Interviewer: The target is a DUF3168 domain-containing protein from Phyllobacteriaceae, with this sequence: MTSPAVDLQRAIHALLTADAALVARLGGQKVFDATPPNAAFPYVSFGRTSIYDWSTGTESGTEQLFTIHVWSKAKGKTETLEIMETIRQLIDAAPKELDGHALVNMTLEFAEARYDEDLSVHHGLLRFRAVTEPVG

The starting binder is a nanobody of 119 residues: QWQLVESGGGLVQAGGSLRLSCTASGFTFRIDVMGWYRQTAGNEREWVAFINSDGEANYADSVKGRFTISRDNAKNTVYLQMNSLKPEDTAVYYCAAYRFRGARVDQYWGQGTPVTVSS

Predicted complex (target, then binder):
Amino acid sequence: MTSPAVDLQRAIHALLTADAALVARLGGQKVFDATPPNAAFPYVSFGRTSIYDWSTGTESGTEQLFTIHVWSKAKGKTETLEIMETIRQLIDAAPKELDGHALVNMTLEFAEARYDEDLSVHHGLLRFRAVTEPVG
Amino acid sequence: QWQLVESGGGLVQAGGSLRLSCTASGFTFRIDVMGWYRQTAGNEREWVAFINSDGEANYADSVKGRFTISRDNAKNTVYLQMNSLKPEDTAVYYCAAYRFRGARVDQYWGQGTPVTVSS
Repeated sequence: MTSPAVDLQRAIHALLTADAALVARLGGQKVFDATPPNAAFPYVSFGRTSIYDWSTGTESGTEQLFTIHVWSKAKGKTETLEIMETIRQLIDAAPKELDGHALVNMTLEFAEARYDEDLSVHHGLLRFRAVTEPVG
Repeated sequence: QWQLVESGGGLVQAGGSLRLSCTASGFTFRIDVMGWYRQTAGNEREWVAFINSDGEANYADSVKGRFTISRDNAKNTVYLQMNSLKPEDTAVYYCAAYRFRGARVDQYWGQGTPVTVSS
């Protein structure tokens, strides 16, 4: 049995990498847990995950806040925003089933796109809240 | 009416080569990405390679070093040079074209060209 955080990240990674439209927009399989050195733009990476107990009196559960980053060197924010919206729509439409856990709720909590002058890249951030319960 | 027409499929022995081509015609807009998927019986389509309008190419790990995608923008044609073919490369190969419209991606598929690699 794996942790709910590992199971959720695996499920989201599989969701994003299987979507032909997102893969086309990224120009390949460019959704990373650990970003390779010199990864070609644009790409998507997983960021911080925070995990909290969300148990009830009769059911155990876990609350997670997890982050997805979008990185782009396009001239404006448009590519970043478009990739972010594609990801949001995919996650919103995703089945509520995980290996070993039930996905009770998953919602977008925060999204932001900005230009990072130090890195000379556009950076998108999506933060989701997920509640999971063990099956069986 | 738009068309994506694949050609170049067929039967080849393991270790051999094939070159697939796909010509896009009748599109009234710029195609942002073109590429190839493949499908074996009973399985979902598997991404093989993409190339964007700037000529940046990306490949699935299973074909890196053996396949090369290229694009002739003047002819709206993409090519897939497939070298060192293996029986595992046997599939129907589909041309794909993509148009980006904001967050929406319009997707266009060819009819597919069968490739059989015998050992």

How does it sit on the target?

Designer: All structures and binding outcomes here are computational estimates, and none has been measured. Numbering runs sequentially along each chain, not by an antibody scheme.

The nanobody covers the end of a target helix and the loop after it. Its framework Trp47 and CDR2 residues Phe50 and Asn58 meet the target between Val23 and Gln29. In CDR3, Tyr98, Phe100 and Val105 lie over target Ala21, Ala24 and Arg25. The backbone of CDR3 hydrogen bonds to that arginine and to Thr86 on another target helix.

Interviewer: The first candidate is Q107K, in CDR3, where Gln107 grazes target Ala20. Does it leave binding intact?

Designer: No, it is predicted to impair binding, and no reliable pose emerges. So faint an original contact doesn't explain the loss. The starting design remains the incumbent, the best so far and the base for the next substitution.

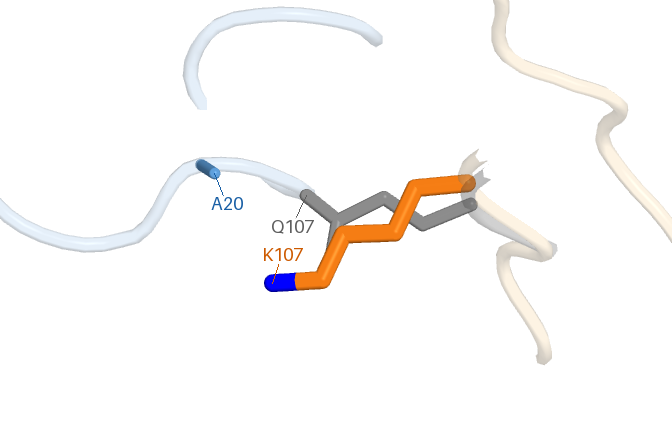
Q107K beside target Ala20, with the old side chain gray, the new one orange and target residues blue. Here and below, any dashes link polar atoms that lie close in one sampled model; the text follows the consensus of the predictions, so the two can differ.

Interviewer: Binder Asn58 hydrogen bonds to the backbone of target Gly27. Is N58Q tighter or looser than the incumbent?

Designer: Looser, by prediction, with an uncertain placement. Glutamine keeps the amide but adds a carbon, which may spoil the fit against the target loop.

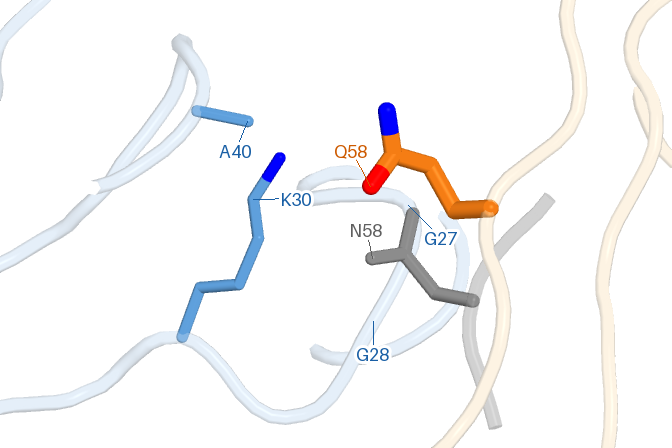
N58Q with target Gly27, Gly28, Lys30 and Ala40.

Interviewer: Arg101 in CDR3 only brushes target Arg25. In what direction, if any, would R101Y move binding?

Designer: Predicted binding stays put. Tyrosine brushes the same arginine just as lightly, so neither side chain seems to contribute much. The substitution is not kept.

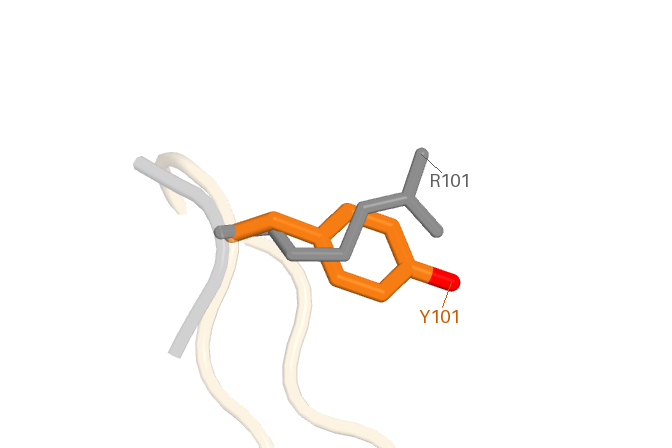
R101Y, with no target residue close enough to be drawn.

Interviewer: Binder Val105 rests on target Ala21. After V105Q, does binding go down?

Designer: No, it is computed to stay level. Glutamine keeps that contact and hydrogen bonds to target Arg25, while binder Val33 and Tyr98 gain packing on target Ala24 and Ala20, respectively. The cost of stripping water from an amide may offset those gains. The incumbent stands.

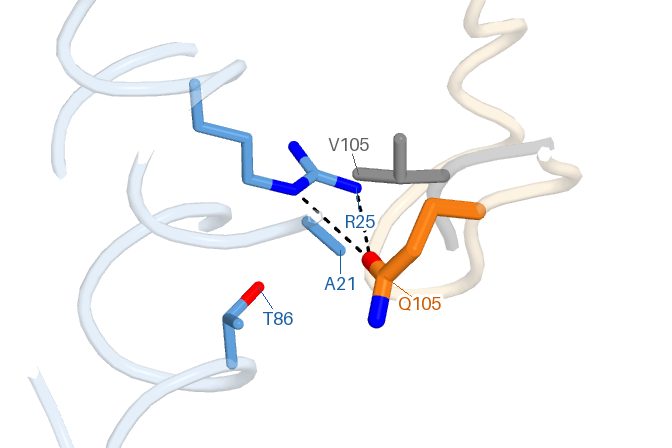
V105Q with target Ala21, Arg25 and Thr86.

Interviewer: Binder Phe100 lies against target Ala24 and Arg25. Does F100W improve affinity?

Designer: No, predicted affinity drops, and the complex cannot be modelled with confidence. The larger ring system probably doesn't fit where phenylalanine meets the helix.

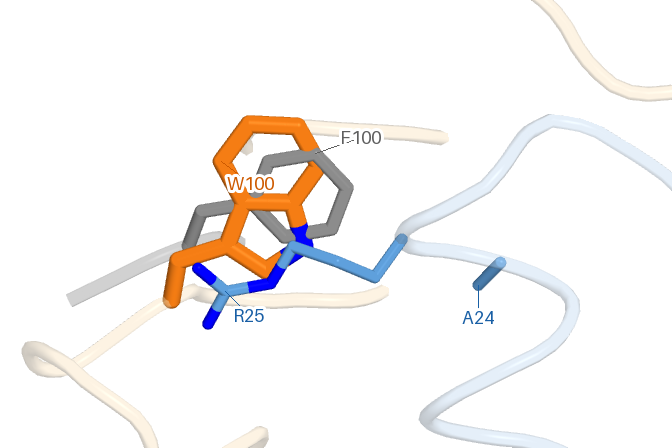
F100W with target Ala24 and Arg25.

Interviewer: Q107S returns to the binder glutamine that grazes target Ala20. Is binding left intact?

Designer: Yes, essentially untouched in the prediction. Serine makes no lasting contact with the target, which suggests the glutamine is dispensable in this design. Without a gain, though, serine is not carried forward.

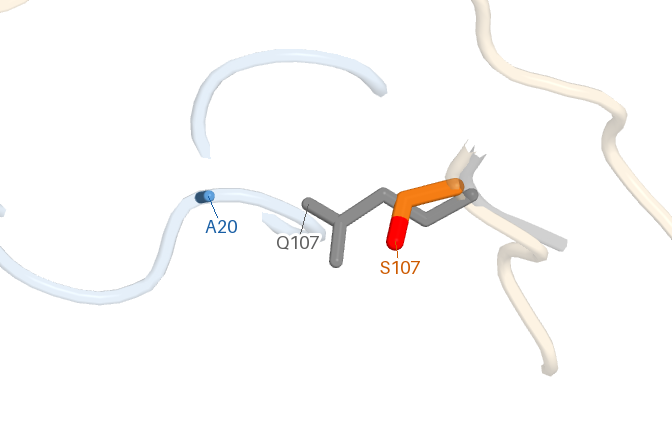
Q107S with target Ala20.

Interviewer: N58W replaces the binder asparagine bonded to the backbone of target Gly27. Tighter or looser?

Designer: It is expected to be looser, and it has no dependable pose. Both larger replacements lose ground, one polar and one aromatic, so room beside this loop may be limited.

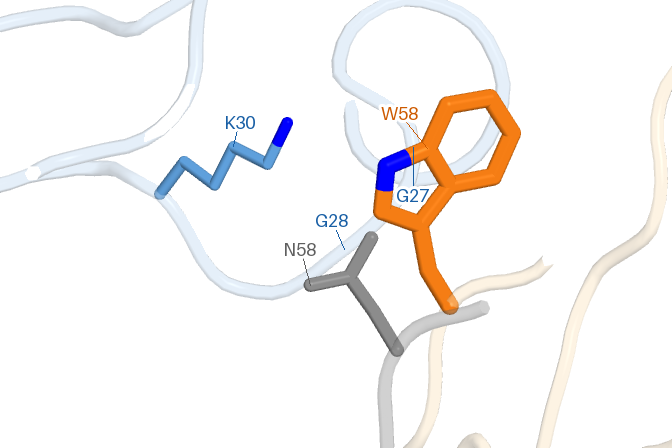
N58W with target Gly27, Gly28 and Lys30.

Interviewer: Val33 in CDR1 just reaches target Ala24. Which way, if any, would V33A move binding?

Designer: Downward, the prediction says, and the binder's placement becomes unclear. Despite its light contact, valine may fill space or support neighboring binder side chains in a way alanine cannot.

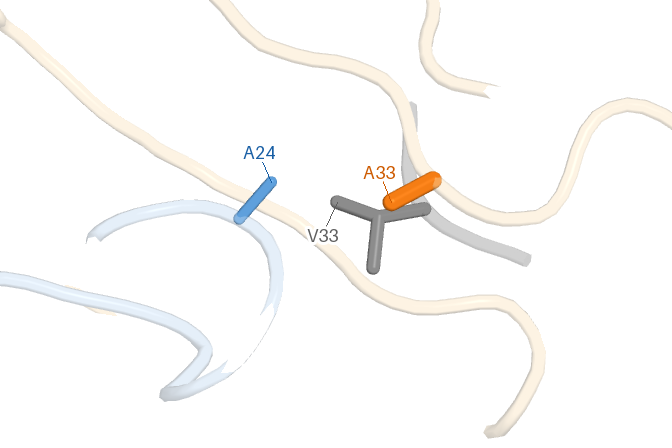
V33A with target Ala24.

Interviewer: Ala103 in CDR3 sits against target Glu85, and its backbone hydrogen bonds to target Thr86. Does binding fall with A103D?

Designer: Yes, predicted binding falls, with no trustworthy pose to inspect. Aspartate would put a negative charge near target Glu82 and Glu85, so repulsion is a plausible cause.

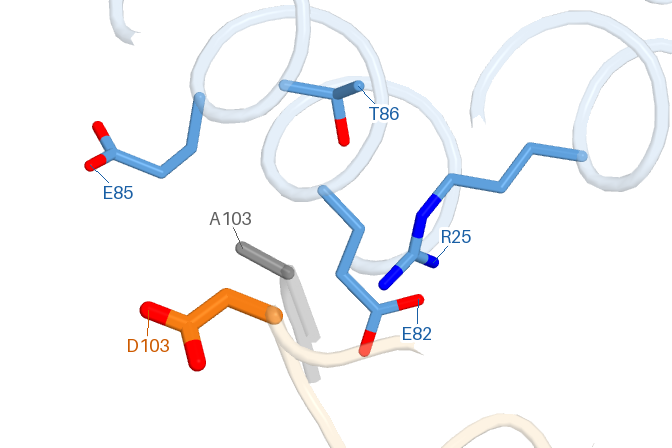
A103D with target Arg25, Glu82, Glu85 and Thr86.

Interviewer: Binder Tyr98 packs against target Ala24. Does Y98I improve affinity?

Designer: Yes, modelled affinity improves, and this candidate becomes the incumbent. Isoleucine keeps the contact with Ala24, and binder Val33 now packs there too. Framework Tyr37 gains hydrogen bonds to the backbone of target Ala18 and Ala20. A more compact hydrophobic side chain may let the helix settle closer.

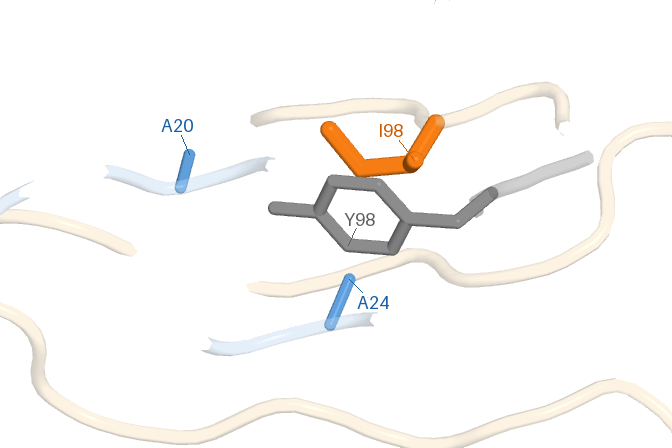
Y98I with target Ala20 and Ala24.

Interviewer: In that incumbent, Gln107 skims target Asp19, Ala20 and Ala21. Does Q107K leave binding intact here?

Designer: No, it again impairs predicted binding. Lysine only grazes Asp19, despite their opposite charges. Binder Val33 and Tyr37 lose their new contacts, while binder Trp47 gains packing on target Ala18 and Ala20 and a hydrogen bond to the backbone of target Thr17. That suggests a shift into a less favorable position.

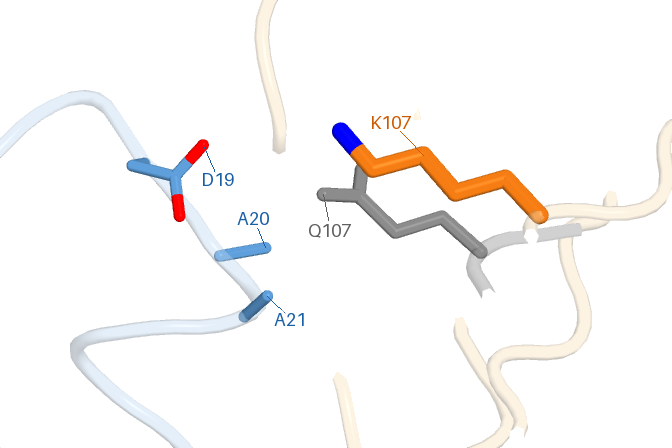
Q107K with target Asp19, Ala20 and Ala21.

Interviewer: The incumbent's Val33 rests on target Ala24. Is V33M a tighter or a looser binder?

Designer: Far looser, as computed, with no convincing pose. Methionine is longer and more flexible, and may crowd the helix. Since alanine also fares worse, this position seems to suit valine's size and branched shape.

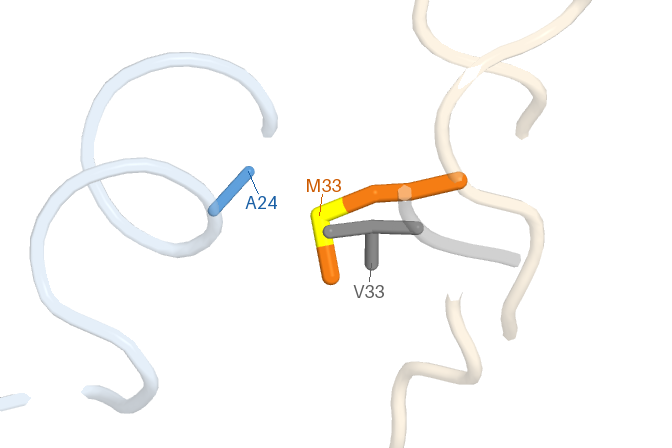
V33M with target Ala24.

Interviewer: Arg104 in CDR3 hydrogen bonds through its backbone to target Arg25. In what direction, if any, does R104K take binding?

Designer: In neither direction, according to the prediction. Lysine keeps the positive charge but has only a glancing contact with Arg25, so that hydrogen bond appears dispensable. The incumbent is unchanged.

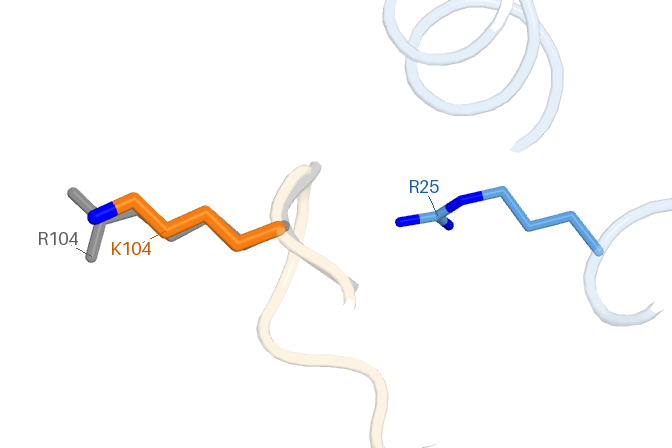
R104K with target Arg25.

Interviewer: R104I replaces the same arginine, with its backbone bond to target Arg25. Does binding go down?

Designer: No, it is predicted to go up, and R104I joins Y98I in the incumbent. Isoleucine hardly meets Arg25, so the contacts don't explain the gain. Removing a positive charge near the target arginine might help, which would fit the level result with lysine. A branched side chain might also steady the loop.

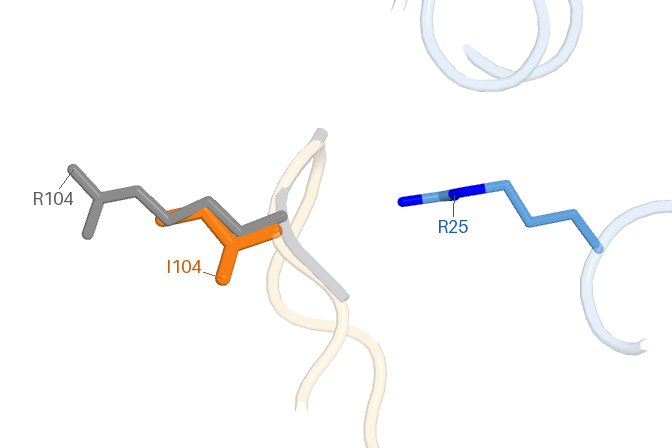
R104I with target Arg25.

Interviewer: Binder Ile98 lies on target Ala24. Does I98V improve affinity?

Designer: No, predicted affinity drops sharply. Valine contacts target Ala20 and Ala24, and binder Val105 and Gln107 gain packing on target Arg25 and Ala20, respectively. However, binder Tyr37 loses its hydrogen bonds to the target backbone. Isoleucine may be the size that seats the helix best, with tyrosine too bulky and valine too short.

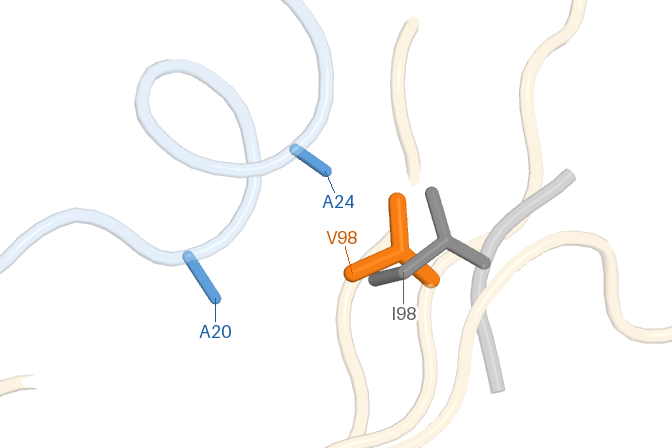
I98V with target Ala20 and Ala24.

Interviewer: The backbone of the incumbent's Ala103 now hydrogen bonds to target Arg25. Does A103G leave binding intact?

Designer: No, it is expected to impair binding severely, and the pose is left unresolved. Glycine could make the same backbone bond, but its flexibility probably makes the loop harder to hold in shape.

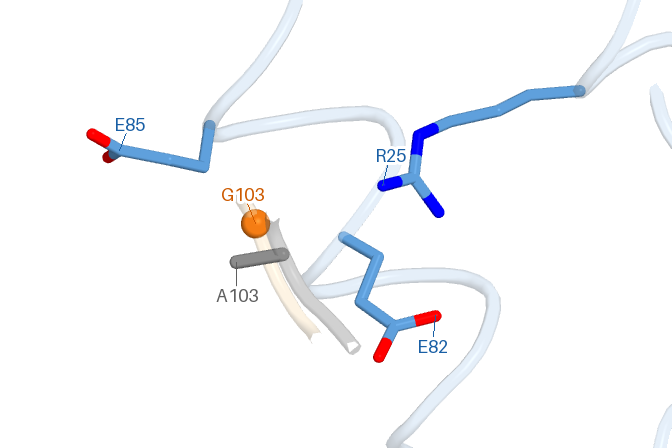
A103G with target Arg25, Glu82 and Glu85.

Interviewer: Binder Val105 still rests on target Ala21. Is V105A tighter or looser than the incumbent?

Designer: Tighter, by prediction, so it is carried forward. Alanine only brushes target Ala21 and Arg25, but binder Ala103 gains packing on target Glu82, and binder Gln107 hydrogen bonds to target Asp19. A side chain smaller than valine or glutamine may let CDR3 settle differently. Binder Tyr37 loses its hydrogen bonds here too, so their loss alone is unlikely to explain the earlier setbacks.

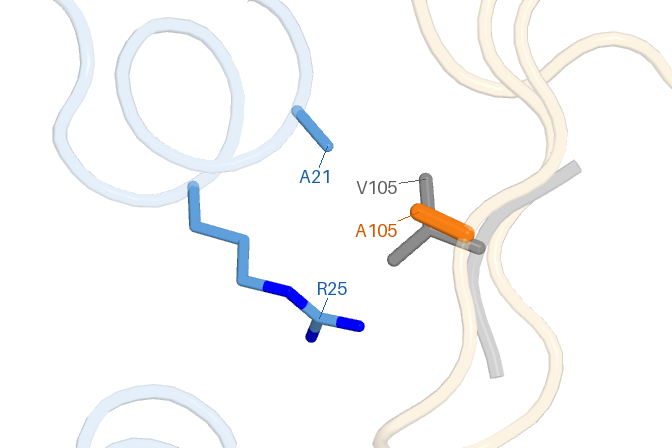
V105A with target Ala21 and Arg25.

Interviewer: Binder Ala103 now lies against target Glu82 and Glu85, with its backbone bonded to target Arg25. Which way, if any, would A103P move binding?

Designer: Computed binding stays put, so alanine is retained. Proline preserves all those contacts. It is uncharged and restricts the backbone, which fits the idea that aspartate suffers for its charge and glycine for its flexibility.

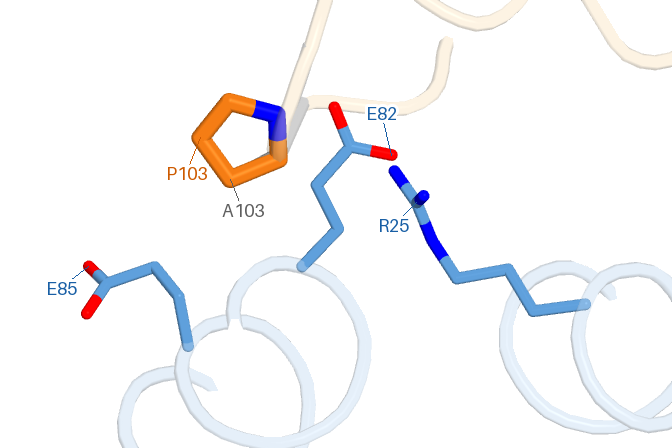
A103P with target Arg25, Glu82 and Glu85.

Interviewer: Which design comes out best overall?

Designer: The one carrying Y98I, R104I and V105A. It is predicted to bind far better than the starting design, though confidence in its modelled interface is moderate. Its sequence is: QWQLVESGGGLVQAGGSLRLSCTASGFTFRIDVMGWYRQTAGNEREWVAFINSDGEANYADSVKGRFTISRDNAKNTVYLQMNSLKPEDTAVYYCAAIRFRGAIADQYWGQGTPVTVSS

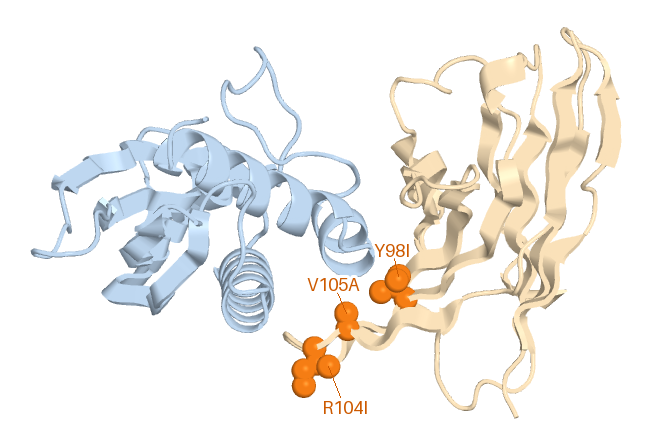
The whole final complex, with the target pale blue, the binder pale orange and the side chains changed by Y98I, R104I and V105A as orange spheres.

Interviewer: What does this target want from a binder?

Designer: The predictions favor closely fitted hydrophobic side chains over target Ala20, Val23 and Ala24. Binder Val33, Ile98 and Phe100 gather around Ala24, and every alternative tried at those positions fares worse. Binder Tyr37 and Trp109 cover Ala20, and Trp47 and Phe50 cover Val23, though no substitution tests them. Against target Gly27, the binder's compact Asn58 is preferred to glutamine or tryptophan.

Target Arg25 is held by the backbone of binder Gly102 and Ala103. Along that part of CDR3, the predictions favor alanine or proline at 103, isoleucine over a positive residue at 104, and a small alanine at 105, with Gln107 reaching target Asp19. They disfavor aspartate or glycine at binder position 103, lysine at 107, and either extra bulk or trimming among the side chains around target Ala24.